The starting design is a nanobody (VHH) that sits against the protein component of ribonuclease P from Mogibacterium, using all three CDRs and part of its framework.

Target sequence: MLRKSTLRKQQDFKLAYNKGESKVSRFMVVIYRKNNLPYSRIAYVSSKKVGNSVKRNRSRRLMKESYRLLNRRIRNGYDVVFIARNSINGHKCDEVRRSMYGVLRAANLLDSKGL

Starting nanobody: EVQLLESGGGLVQPGGSLRLSCAASGRIAGLFIMAWFRQAPGKERELVSEILYNGTAFYADSVKGRFTISRDNSKNTLYLQMNSLKPEDTAVYYCNAENLLTIDAIDYWGQGTLVTVSS

This is the structural model for those sequences.
Amino acid sequence: MLRKSTLRKQQDFKLAYNKGESKVSRFMVVIYRKNNLPYSRIAYVSSKKVGNSVKRNRSRRLMKESYRLLNRRIRNGYDVVFIARNSINGHKCDEVRRSMYGVLRAANLLDSKGL
Amino acid sequence: EVQLLESGGGLVQPGGSLRLSCAASGRIAGLFIMAWFRQAPGKERELVSEILYNGTAFYADSVKGRFTISRDNSKNTLYLQMNSLKPEDTAVYYCNAENLLTIDAIDYWGQGTLVTVSS
């Protein structure tokens, strides 16, 4: 099932990478760029430097699960790419979620409203 | 596909400097991460530094403060400025590029350029 809140098109990734801002935390980099939509779109990416396909799949799942468990959402109107860092290997969701919260706060991307 | 060609290696005295270049050609659209790796004789290849398209950079602890990675996206060229070189920096340096799209990450490697730091 396709969700509107998922960043998918190659051109939208290129815009985020080319024109976006970034913040770094222990386990991830966030790249973000204002879009022209009434909602935000999110992607989870892992480079080959994280490791083999098992490690890369796990890193993406960890970041996706971490966001699902946050008690705050990303503000509307942003394209956001989370890029796993190699340091994520061997760590559990609670640690990754704290790193994600920190990077989103540093980027001023957290919505102050409740769920 | 993508071809990466390194240049700028050579022999240098301890404390000296070198600047490596890596020119990318071919289907270069989407090379979002570029990196330098090195491999000393008898050792495994190790990441030295990486840089995202927007200029965000990461360094191995052993080179932090001495090496500077940069990229010129208009020329599709990656650079490594190496200062305060030490004998332990002796290695073949490899350029690496990755398209960093979704699950099917594809990377490319150059042939390498030799850096020798010796008296």

Numbering is sequential along each chain and follows no antibody scheme. Every interface here is a prediction, and every change in binding is computed rather than measured.

The binder's F32 (CDR1) and L100 (CDR3) rest against target Y17, while its N54 and T56 (CDR2) hydrogen-bond to target S22. Several binder residues surround target K49, including N96 with a hydrogen bond and E98 with a salt bridge. Each mutant is made from, and compared with, the best design so far, called the incumbent.

## Mutant 1: A105S

A105S, in CDR3, is predicted to strengthen binding and is kept. Alanine grazes target S46 and K48, and serine extends this light contact to V45 and S47. A small hydroxyl may suit this largely polar stretch, though no specific hydrogen bond explains the gain.

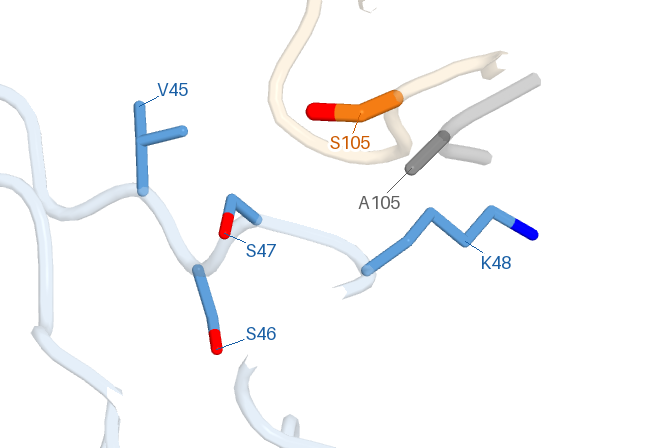
A105S beside target V45, S46, S47 and K48, with the old side chain gray, the new one orange and target residues blue. Throughout, dashed lines are the polar contacts of just the one model drawn; the text counts only contacts that most of the models share.

## Mutant 2: F32I and L100V

The calculation strongly disfavors F32I with L100V. In the incumbent, F32 meets target Y17 and I31, while L100 lies among target Y17, V45, S47 and I83. The mutant cannot be placed reliably. These smaller, β-branched side chains may fit that patch poorly, but either could be responsible.

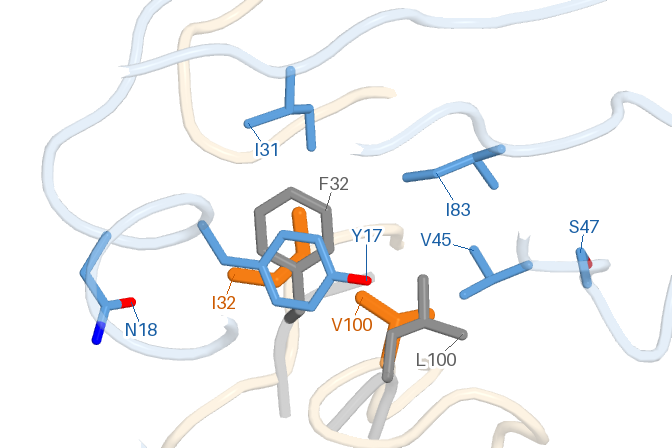
F32I and L100V near target Y17, I31, V45 and I83.

## Mutant 3: T102G and D107E

With T102G and D107E in CDR3, the nanobody is more likely to bind, by the model, and both carry forward. Position 102 still brushes target V45 and trades Q10 for F13. Position 107 stays against target K48, while framework L47 leaves target K49. Glycine may relax the loop, or glutamate may reach the lysines more easily.

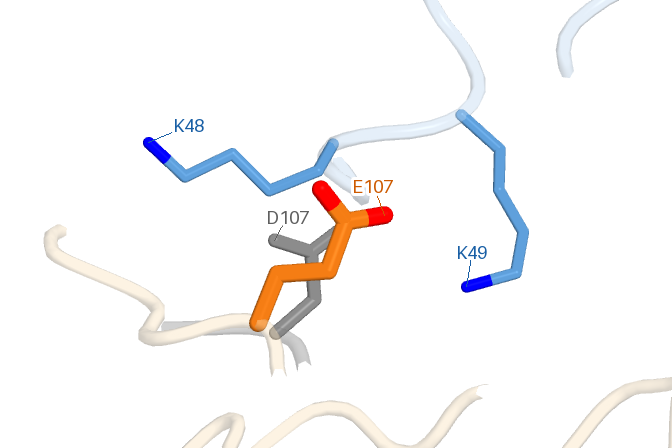
D107E beside target K48 and K49.

## Mutant 4: L101D

L101D is predicted to weaken binding greatly. This CDR3 leucine leans on Q10 and K14 in a target helix, whereas aspartate yields no dependable pose. Despite the nearby lysine, a short carboxylate apparently cannot replace nonpolar bulk.

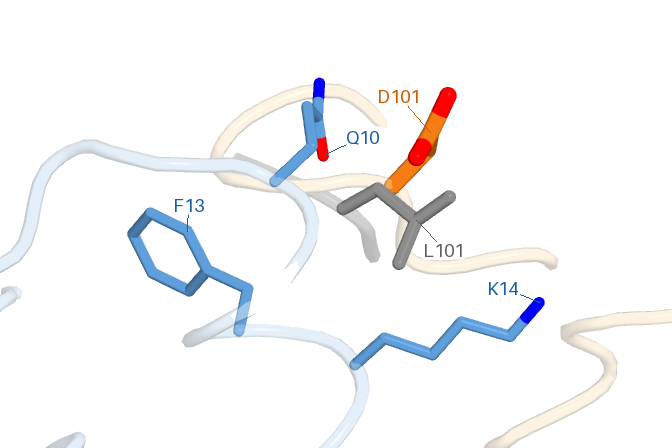
L101D near target Q10, F13 and K14.

## Mutant 5: F32Y and L101A

F32Y with L101A is disfavored by the calculation. Tyrosine keeps target Y17 and adds I31, but alanine loses target K14 and only skims Q10. The backbone hydrogen bond to target Y17 shifts from binder L100 to G102. Lost leucine packing is a plausible cause, though not an isolated one.

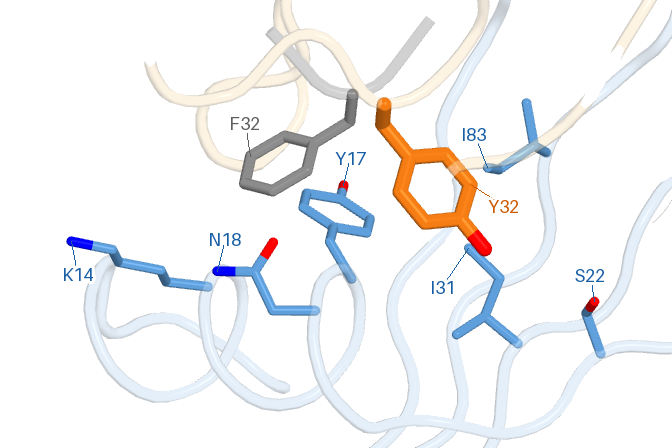
F32Y near target Y17, I31 and I83.

## Mutant 6: L100I and S105Q

L100I with S105Q makes binding far less likely, by the model, and leaves the pose uncertain. The incumbent's L100 fits against target Y17, V45 and S47, while its S105 just reaches target K48. Branching near the backbone at 100, or extra length at 105, could disturb CDR3.

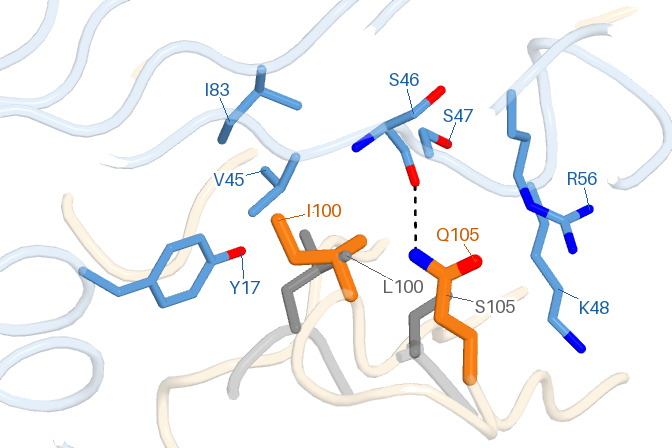
L100I and S105Q near target Y17, V45, S47 and K48.

## Mutant 7: F32E

F32E is predicted to weaken binding. Glutamate still touches target Y17, but binder L100 loses its backbone hydrogen bond to that residue, and binder L101 leaves target K14. The CDR1 ring may therefore help seat CDR3.

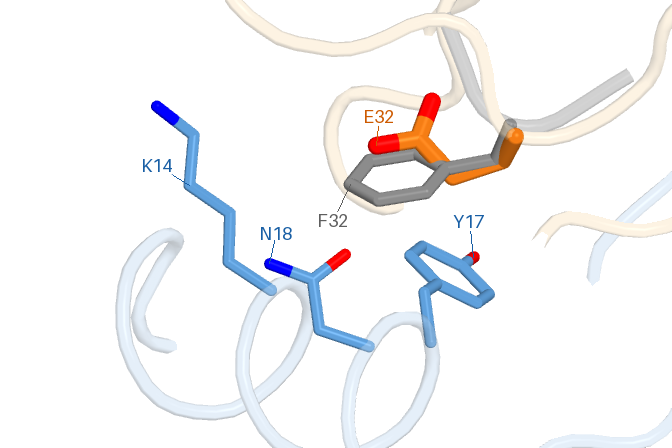
F32E beside target K14, Y17 and N18.

## Mutant 8: L101E

The calculation heavily disfavors L101E. Glutamate loses leucine's contact with target K14 and scarcely meets Q10, and the hydrogen bond from binder L100 to target Y17 disappears. Both acids fare badly, suggesting that charge matters more than reach.

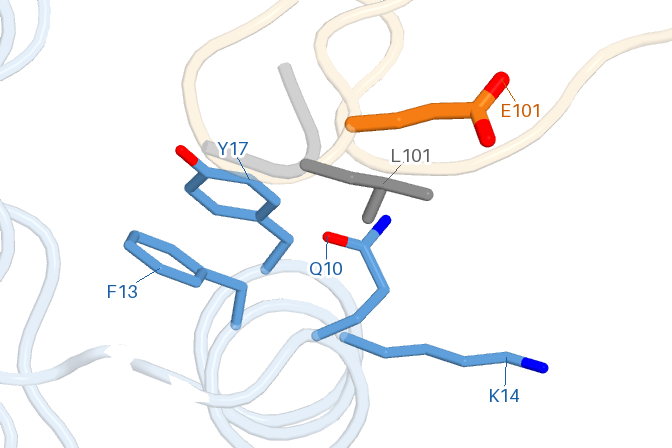
L101E near target Q10, F13, K14 and Y17.

## Mutant 9: N96I

A large loss of binding is predicted for N96I, at the base of CDR3. Asparagine hydrogen-bonds to target K49, while the mutant finds no convincing placement. Isoleucine probably deprives the lysine's charged tip of a polar partner.

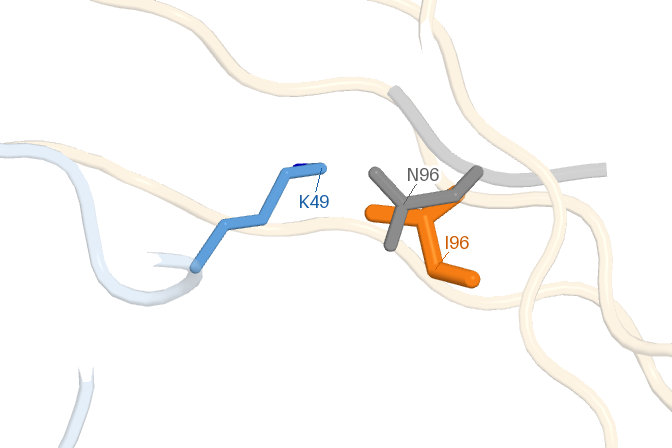
N96I beside target K49.

## Mutant 10: F32Y and I33V

The CDR1 pair F32Y and I33V is less likely to bind, by the model. Tyrosine adds target K14 to its Y17 contact, and valine sits more firmly on target K49 than isoleucine does. These added contacts do not explain the decline.

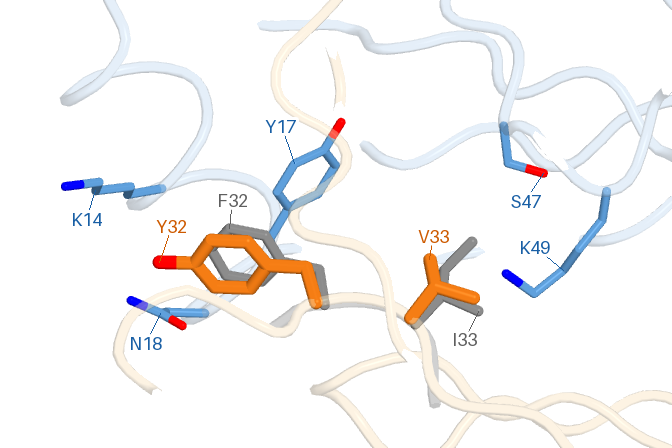
F32Y and I33V near target K14, Y17, S47 and K49.

## Mutant 11: N54F and L101A

Combining N54F with L101A is predicted to weaken binding. Phenylalanine exchanges the hydrogen bond to target S22 for contact along Y17 to G20, and binder L52 settles against target V29. However, alanine again loses target K14, and binder L100 loses its hydrogen bond to target Y17. The new packing apparently cannot offset these losses.

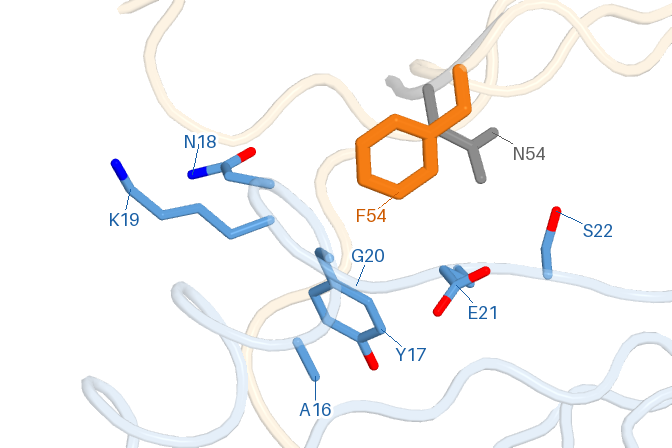
N54F beside the target stretch from A16 to S22.

## Mutant 12: L101I and G102A

L101I with G102A is disfavored by the calculation. Isoleucine keeps target Q10 but loses K14, while alanine presses on target F13 and gains a backbone hydrogen bond to Y17. Leucine's shape or glycine's flexibility may be worth more than those gains.

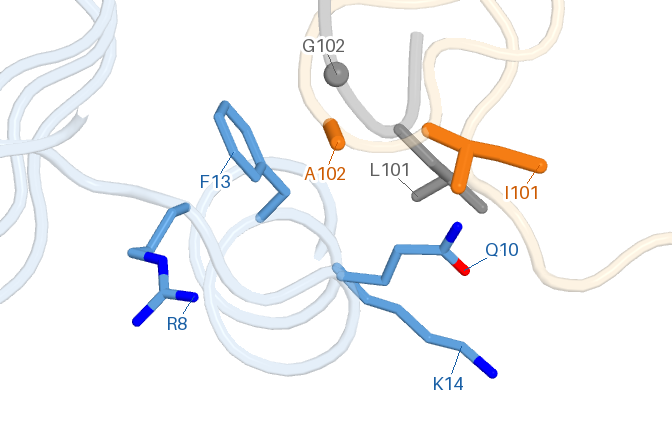
L101I and G102A near target R8, Q10, F13 and K14.

## Mutant 13: L52A and E107D

With L52A and E107D, binding is much less likely, by the model, and no reliable pose emerges. In the incumbent, L52 (CDR2) lightly touches target V29 and I31, and E107 lies against target K48. Both substitutions shorten a side chain. Since earlier designs dock with D107, suspicion falls more on L52A.

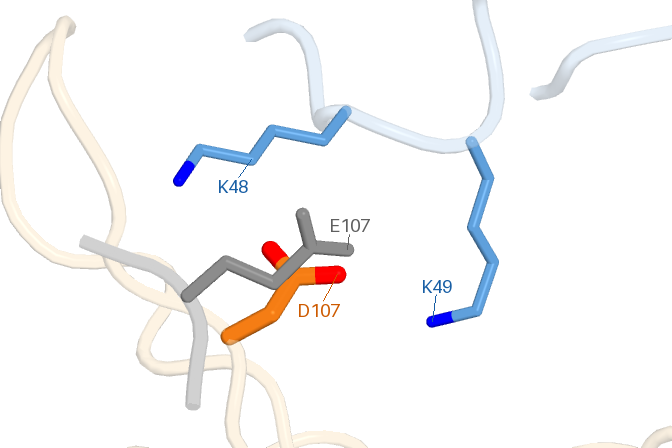
E107D beside target K48 and K49.

## Mutant 14: I33E and F58E

I33E with F58E is predicted to weaken binding sharply, and the complex becomes ill defined. The incumbent's I33 grazes target S47 and K49, while its F58 (CDR2) covers target V24, V29 and R85. Nearby positive charges seem insufficient to compensate for replacing these hydrophobic residues with acids.

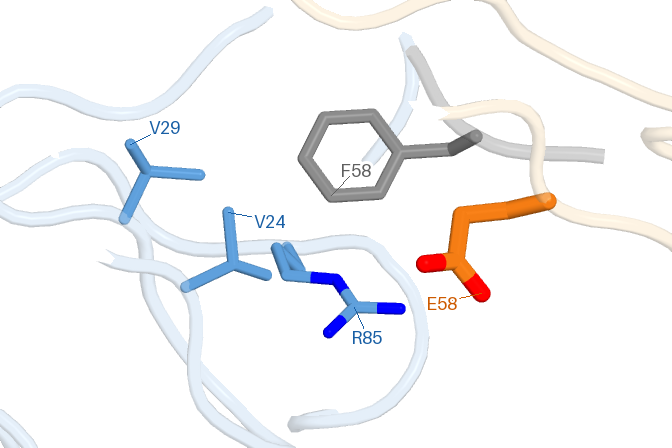
F58E near target V24, V29 and R85.

## Mutant 15: L52Y and L100F

The calculation favors L52Y with L100F, and this mutant becomes the incumbent. Tyrosine firms up the contact with target V29. Phenylalanine keeps target Y17, V45 and S47 and adds I83, so larger rings may fill this surface better.

Other contacts shift too. Position 100 loses its backbone hydrogen bond, while the backbone of binder G102 bonds to target Q10 and Y17. Binder F32 leaves target Y17, and binder L101 leaves target Q10 and K14, so those particular contacts appear dispensable in this arrangement.

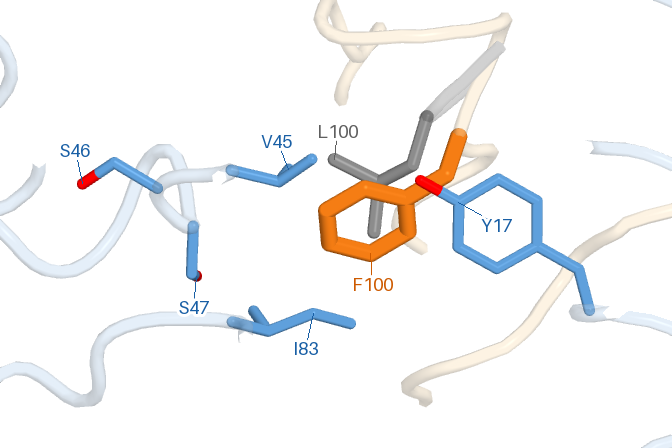
L100F among target Y17, V45, S47 and I83.

## Mutant 16: A29D and N54S

A29D with N54S is predicted to strengthen binding greatly, and both are kept. In CDR1, where alanine has no steady partner, aspartate forms a salt bridge with target K14. Serine turns a faint contact with target S22 into a hydrogen bond and rests against E21. Binder T56 also bonds to the target S22 backbone, and binder F32 returns to target Y17. Either substitution, or both, could drive the gain.

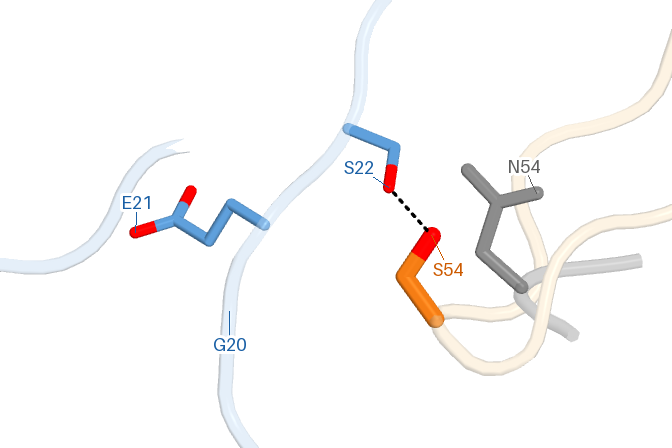
N54S beside target G20, E21 and S22.

## What this target wants

The best design carries A29D, L52Y, N54S, L100F, T102G, A105S and D107E. It is far more likely to bind than the start, by the model, and its interface is predicted with confidence.

Final nanobody: EVQLLESGGGLVQPGGSLRLSCAASGRIDGLFIMAWFRQAPGKERELVSEIYYSGTAFYADSVKGRFTISRDNSKNTLYLQMNSLKPEDTAVYYCNAENFLGIDSIEYWGQGTLVTVSS

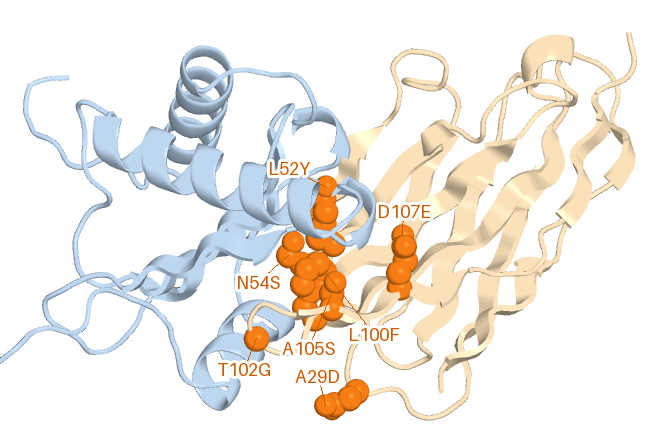
The final complex, with the target pale blue, the binder pale orange and side chains that differ from the start as orange spheres.

The predictions favor an aromatic center, with binder F32 and F100 against target Y17 and I83, and binder Y52 and F58 over the target strands around V24. Around it they favor well-placed polar partners: binder N96, E98 and E107 for target K48 and K49, binder D29 for target K14, and binder S54 and T56 for target S22. In CDR3 they also prefer leucine at 101, glycine at 102 and serine at 105. Of the retained substitutions, only A105S is tested alone, so the others share credit with their partners.

The predictions disfavor acids at binder positions 32 and 101, and isoleucine in place of the polar N96. Paired substitutions add more tentative warnings against β-branching at 100, tyrosine at 32, alanine at 52 or 101, and acids at 33 and 58. Although this target surface is rich in lysine, the model appears to favor a new acid where it adds a salt bridge without sacrificing hydrophobic packing.